The starting design was a helical minibinder of 74 residues, set against the yippee-like protein of willow (Salix).

Target sequence: MGRVFLVELESAGGGYYRCRLCDTPLALADHLISDSFNCRKGKAYLFSKVVNISVGPPEERSMLSGMHTVEDILCCLCGQLLGWKYVSAHDKSQKYKEGKFVLERWRLSEVIAEHLNSDGHPGSSDGENP

Starting binder sequence: GEEEYYDIDEKLFRIFRSLFERNGGDRKKAFEEFLKNPEYFKEFKFIFEEVGEKEFEKLFERLEEIYKRRKASQ

Predicted structure:
Amino acid sequence: MGRVFLVELESAGGGYYRCRLCDTPLALADHLISDSFNCRKGKAYLFSKVVNISVGPPEERSMLSGMHTVEDILCCLCGQLLGWKYVSAHDKSQKYKEGKFVLERWRLSEVIAEHLNSDGHPGSSDGENP
Amino acid sequence: GEEEYYDIDEKLFRIFRSLFERNGGDRKKAFEEFLKNPEYFKEFKFIFEEVGEKEFEKLFERLEEIYKRRKASQ
């Protein structure tokens, strides 16, 4: 586990998601497009933006929604496979996915906004609830 | 054999299925009802803005294909 340059996440008040294995911050809740995607082993989340990842080579994959070119996503610190990035969709009706990221839910842990407000982390709220 | 990767929005599929079945299996009527219901449309408006109405309707064609495949596997 050497030095890794990690991008700091900034949020207007939402929580964020971390790699479950190493706690590396990956995505803001504010960038979650859909929490109802699926993957082979359960739920997956579609994000417009993720950080602190490495991508694998582009590969064509036959997906339930049609043929896509995707790249695997790995945590840049620990290497956990996290999901995939849509590089291109062969079907125009699926092009809304291009440039977006799927993270598999069981590979993440969530830090909620209420949990953050005690120490001023990005996304923390000064508005105490309750 | 290798299985296909799952990558659909299951909430959108459930909405499609409900509309499709109550419209007698008529995809066009299901899409028309979807567009008229702001609760359904609001959640998936981002798709509409990205691809437009014509391509969003073609998304319903894909959902019908998935529906038929899931029915055939029962």
């Amino acid at each position: 586990m050497g030095r890794v340059f990690l991008v700091e996440l900034e949020s207007a008040g939402g929580g964020y998601y971390r790699c479950r294995l190493c706690d590396t911050p990956l995505a803001l809740a504010d960038h979650l497009i859909s929490d109802s995607f699926n993957c082979r082993k359960g739920k997956a989340y579609l994000f417009s933006k993720v950080v602190n990842i490495s991508v694998g080579p582009p590969e064509e994959r036959s997906m339930l929604s049609g043929m896509h070119t995707v790249e695997d996503i790995l945590c840049c610190l620990c290497g956990q496979l996290l999901g995939w990035k849509y590089v291109s969709a062969h079907d125009k009706s699926q092009k809304y996915k291009e440039g977006k990221f799927v993270l598999e839910r069981w590979r993440l842990s969530e830090v909620i906004a209420e949990h953050l407000n005690s120490d001023g982390h990005p996304g923390s709220s000064d508005g105490e609830n309750p | 054999g290798e299985e296909e990767y799952y990558d659909i929005d299951e909430k959108l599929f459930r909405i499609f299925r409900s509309l499709f079945e109550r419209n007698g299996g008529d995809r066009k009527k299901a899409f028309e009802e979807f567009l008229k219901n702001p609760e359904y449309f609001k959640e998936f408006k981002f798709i509409f803005e990205e691809v437009g109405e014509k391509e969003f309707e073609k998304l319903f064609e894909r959902l019908e294909e998935i529906y038929k495949r899931r029915k055939a596997s029962q």

The binder's N-terminal loop lay between target segments S34–R40 and R61–S65, with its D7 hydrogen-bonded to target S65 and Y86 and salt-bridged to target K97. Its third helix gathered F46, I47, E50 and V51 around target Y96, while its fourth met target K92, S93, L64 and S65. All structures and binding effects described here were computed, and none was measured in an experiment. Every mutation was made in the binder.

## Step 1: E55R

The predicted effect of E55R was strongly negative. In the fourth helix, glutamate had rested against target K92 and S93 and hydrogen-bonded to the S93 backbone. Arginine removed a like-charge pairing with target D91, yet the binder could no longer be placed reliably. A long cation may have been unwelcome beside K92.

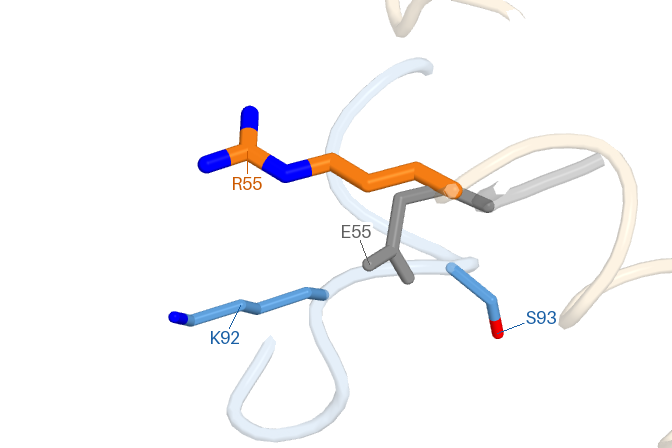
E55R beside target K92 and S93, with the old side chain gray, the new one orange and target residues blue. Dashes in these pictures mark polar contacts in a single prediction; some don't hold up in repeat predictions, and the text doesn't count them.

## Step 2: E10F and K58Y

Together, E10F and K58Y had a negative predicted effect. In the first helix, F10 kept the backbone hydrogen bond to target S36, but its ring could not replace glutamate's bond to target N38. That loss may have outweighed Y58's new packing on target S93. The starting design remained the working design.

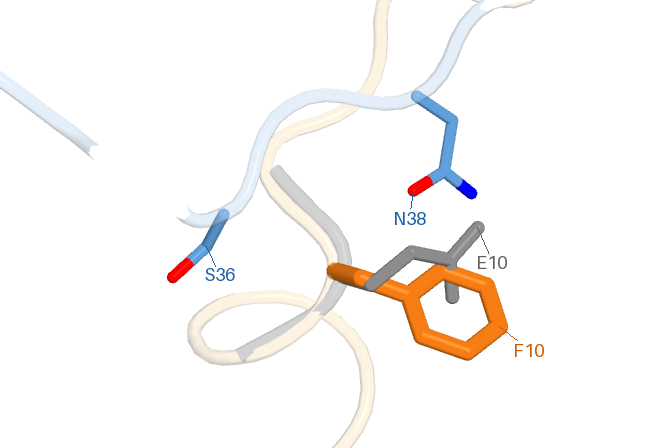
E10F with target S36 and N38.

## Step 3: E50V

For E50V the predicted effect was positive, and the variant became the working design. Both residues packed against target Y96, but valine probably suited the aromatic ring better than a carboxylate did. Elsewhere, binder V51 gained contact with target S93 and binder D7 packed against target Y86.

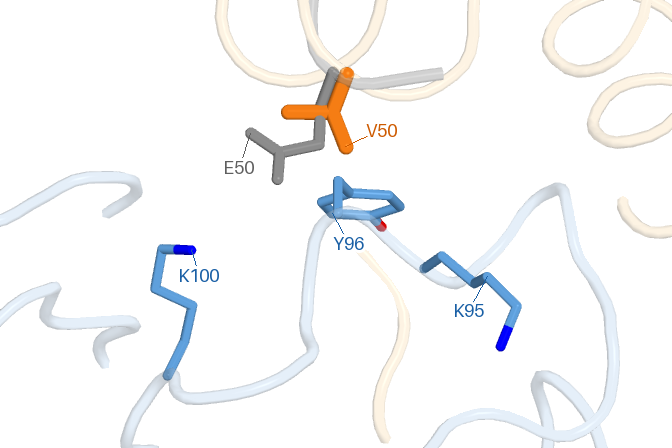
E50V near target K95, Y96 and K100.

## Step 4: E3Y and Y6E

The loop mutations E3Y and Y6E were positive in predicted effect, and both were carried forward. E3 had by now only grazed target S62, whereas Y3 lay against target R40, as aromatic rings often do with arginine. E6 kept tyrosine's contact with target C39 but gave up N38 and L64. Neither mutation could be credited alone.

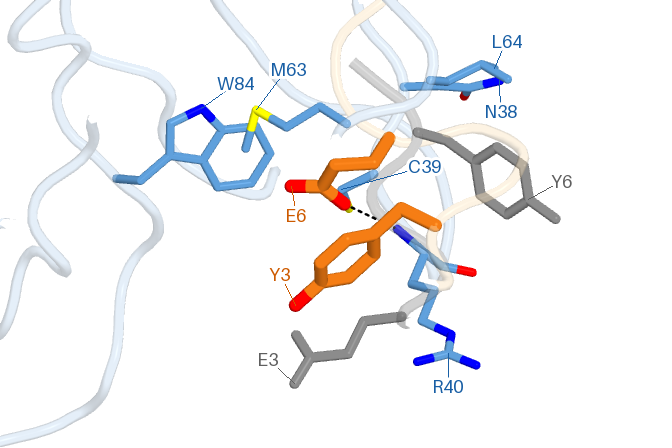
Y6E and E3Y among target N38, C39, R40, M63, L64 and W84.

## Step 5: I47F

I47F had a large negative predicted effect. Isoleucine had belonged to the cluster around target Y96, and with phenylalanine no dependable binding mode emerged. Since both are hydrophobic, size or shape was the likely difficulty.

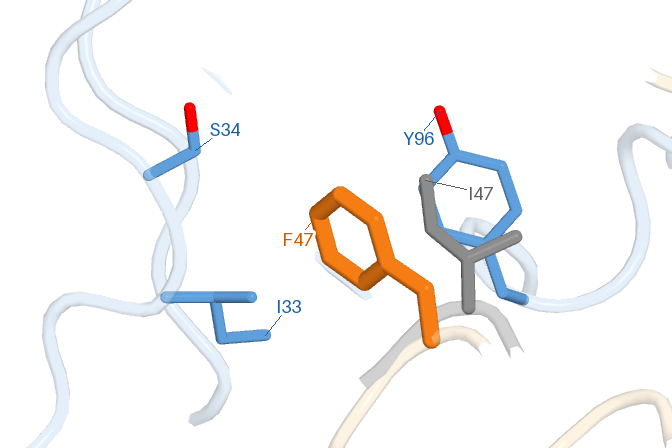
I47F beside target I33, S34 and Y96.

## Step 6: E2I, Y3E and D9N

Combining E2I, Y3E and D9N gave a strongly negative prediction, with the binder's placement uncertain. E2 had hardly engaged the target, but Y3 had covered target R40, and D9 had bonded to target S34 while touching S36 and F37. Losing either the ring or the aspartate's charge could have unsettled the loop.

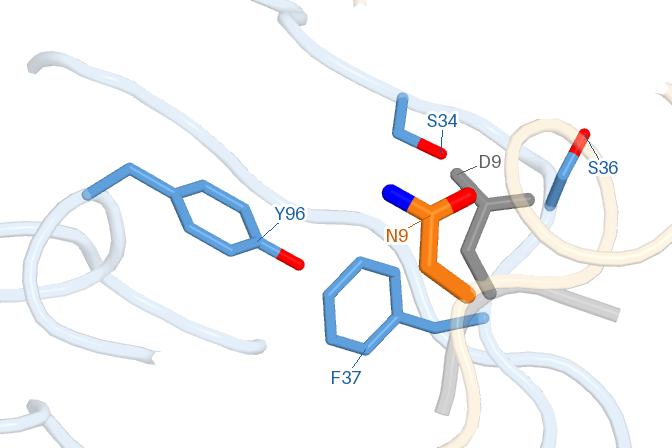
D9N with target S34, S36, F37 and Y96.

## Step 7: R69K

R69K was neutral in predicted effect and was not kept. This fourth-helix arginine had only brushed target L64, and lysine made no lasting contact, so little seemed to be at stake.

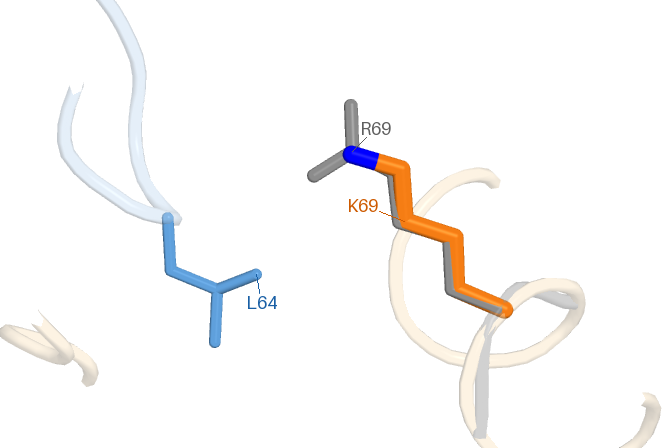
R69K near target L64.

## Step 8: K54E and L59F

With K54E and L59F, both in the fourth helix, the predicted effect was negative. Position 54 had no stable target contact in either form. F59 reached target Q94 and Y96, but binder V51 lost its contact with that tyrosine and binder E55 its bond to target S93. The larger ring may have displaced its neighbours.

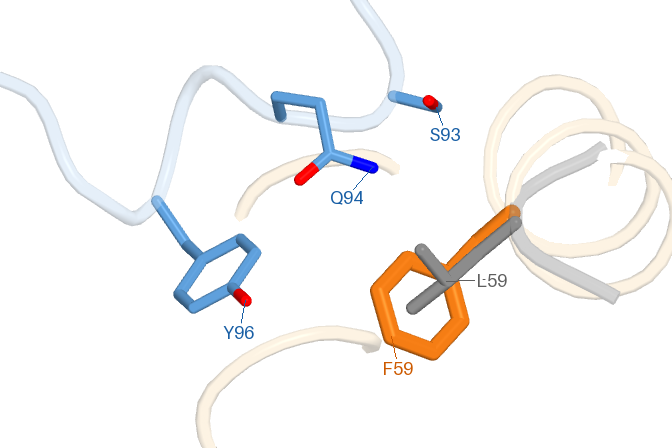
L59F beside target S93, Q94 and Y96.

## Step 9: E6V, E55G and F56M

The prediction for E6V, E55G and F56M was sharply negative, and no convincing complex formed. E6 had touched target C39, E55 had met target K92 and S93, and F56 had made no persistent contact. Glycine could have weakened the fourth helix as well as its packing on the target, though the three effects were not separated.

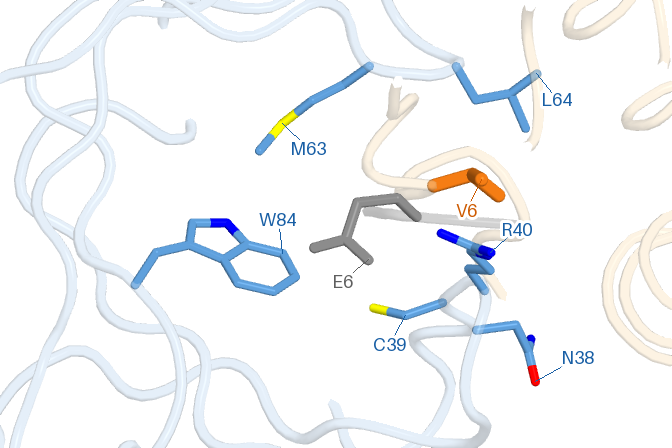
E6V among target N38, C39, R40, M63, L64 and W84.

## Step 10: R62Y

On its own, R62Y produced a strongly negative predicted effect. Tyrosine still reached target S65 from the fourth helix but lacked arginine's bond to its backbone, and binder I8 also lost contact with that serine. These modest changes did not fully explain the drop; a rigid ring may have fitted poorly against the target loop.

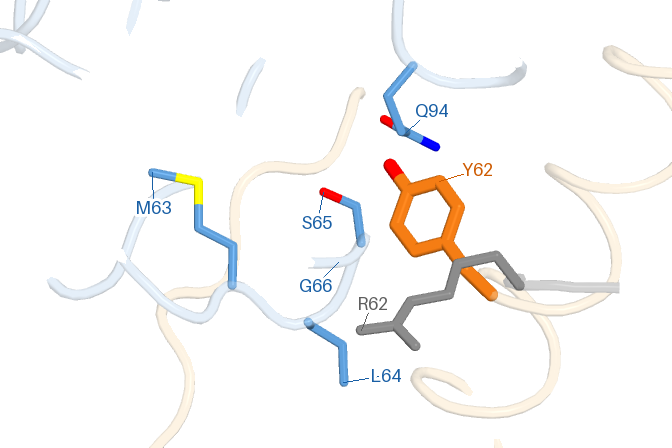
R62Y against target M63, L64, S65, G66 and Q94.

## Step 11: E4A, R62K and R70F

E4A, R62K and R70F left the prediction essentially unchanged and were not retained. Positions 4 and 70 stayed at the fringe of the interface. K62 lay against target S65 without the backbone hydrogen bond, suggesting that a flexible chain could manage there without it.

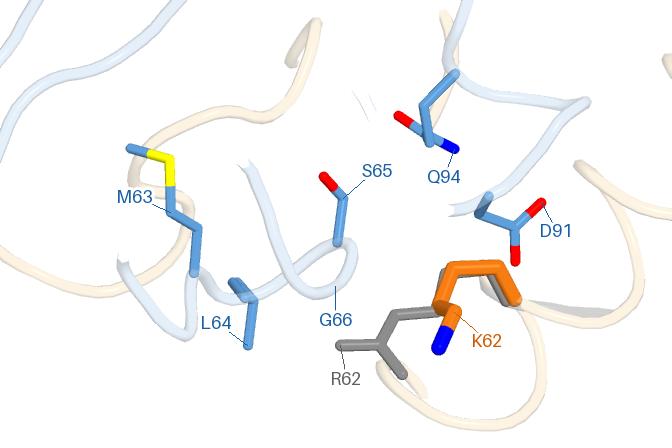
R62K near target L64, S65, G66, D91 and Q94.

## Step 12: E4Y and E55M

The net predicted effect of E4Y and E55M was neutral, so the working design stood. Y4 packed against target C39 and R40 and formed hydrogen bonds with the R40 backbone and target E104. M55 escaped the repulsion from target D91 and kept contact with K92, but lost S93. Gains and losses may have cancelled.

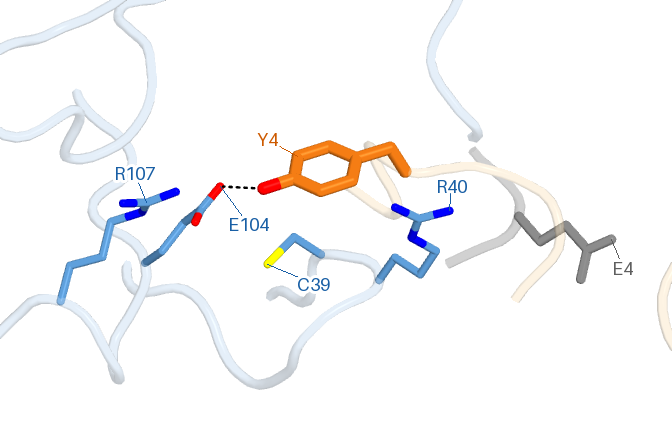
E4Y with target C39, R40, E104 and R107, the old binder laid onto the new pose.

## Step 13: K58R

K58R made no appreciable difference to predicted binding and was set aside. Both cations merely skimmed target S93. Binder E55 lost its bond to that residue's backbone, apparently at little cost.

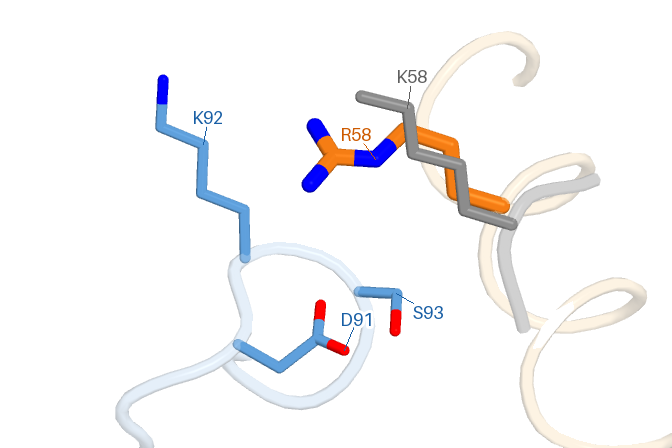
K58R near target D91, K92 and S93.

## Step 14: D7S and E10L

Pairing D7S with E10L had a heavily negative predicted effect and left the binder without a well-defined position. Serine, short and uncharged, probably could not sustain aspartate's network with target S65, Y86 and K97. Leucine's side chain could not hydrogen-bond to target N38, so either mutation might have been responsible.

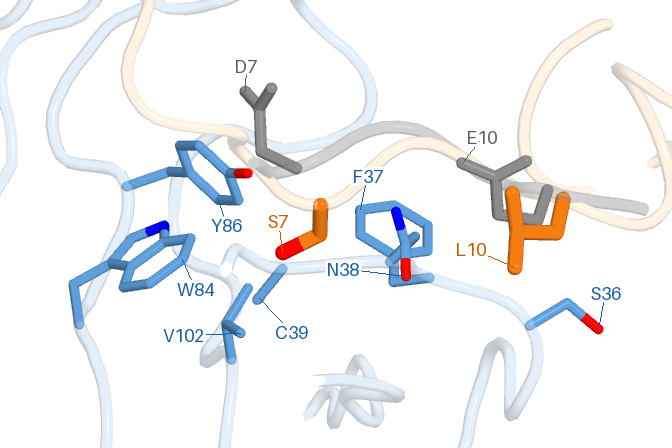
D7S and E10L among target S36, F37, N38, W84 and Y86.

## Step 15: E4M, E10H and R62M

E4M, E10H and R62M together had a positive predicted effect and entered the working design. M4 paired its backbone with that of target R40. H10 kept the hydrogen bonds to target S36 and N38 and added packing on F37, a dual role suited to a polar ring. M62 rested on target S65 without a hydrogen bond, and the backbone pairing with target N38 shifted from binder I8 to E6. The gain could not be assigned to one mutation.

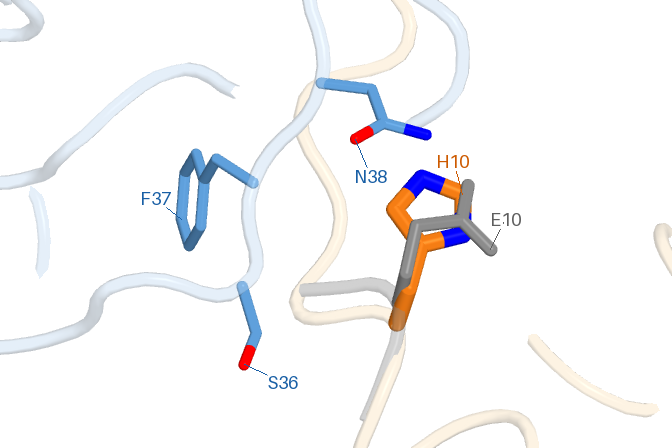
E10H beside target S36, F37 and N38.

## Step 16: I8S, V50E and M62R

For I8S, V50E and M62R, the predicted effect was strongly negative, with no trustworthy docking. Serine removed the hydrophobic side chain that had met target L64 and S65, and glutamate returned a charge beside target Y96. Since E50 and R62 had both occurred in earlier working designs, I8S was a plausible but unproven cause.

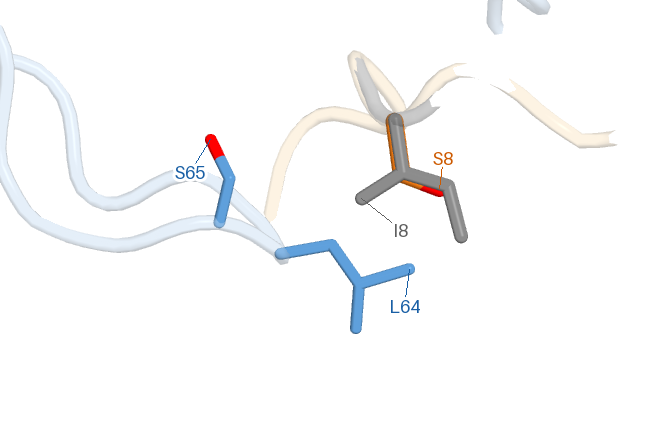
I8S with target L64 and S65.

## The resulting design

The best design came from step 15. It carried E3Y, E4M, Y6E, E10H, E50V and R62M, whose combined predicted effect relative to the start was strongly positive, and its interface was modelled with confidence.

Final binder sequence: GEYMYEDIDHKLFRIFRSLFERNGGDRKKAFEEFLKNPEYFKEFKFIFEVVGEKEFEKLFEMLEEIYKRRKASQ

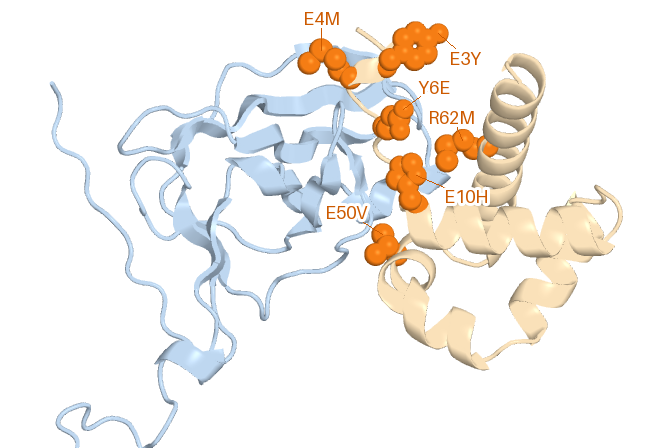
The whole final complex, with the target pale blue, the binder pale orange and side chains that differ from the start as orange spheres.

The predictions favored a binder whose N-terminal stretch paired its backbone with target S36, N38, R40 and L64. Within that stretch, the best design held an aromatic Y5 against target R61, M63 and W84, an acidic D7 at target S65, Y86 and K97, a hydrophobic I8 on target L64, and D9 bonded to target S34. Position 10 fared best with a side chain able to hydrogen-bond to target N38. These preferences rested on contacts and combined mutations, and Y5 was never varied.

On the helices, the predictions favored a nonpolar cluster of F46, I47, V50 and V51 around target Y96, and a flexible, unbranched chain at position 62 beside target S65. Glutamate served at position 55, where methionine was tolerated alongside E4Y. The clearest things to avoid were aromatic rings at positions 47 and 62, arginine at 55, and glutamate in place of valine at 50.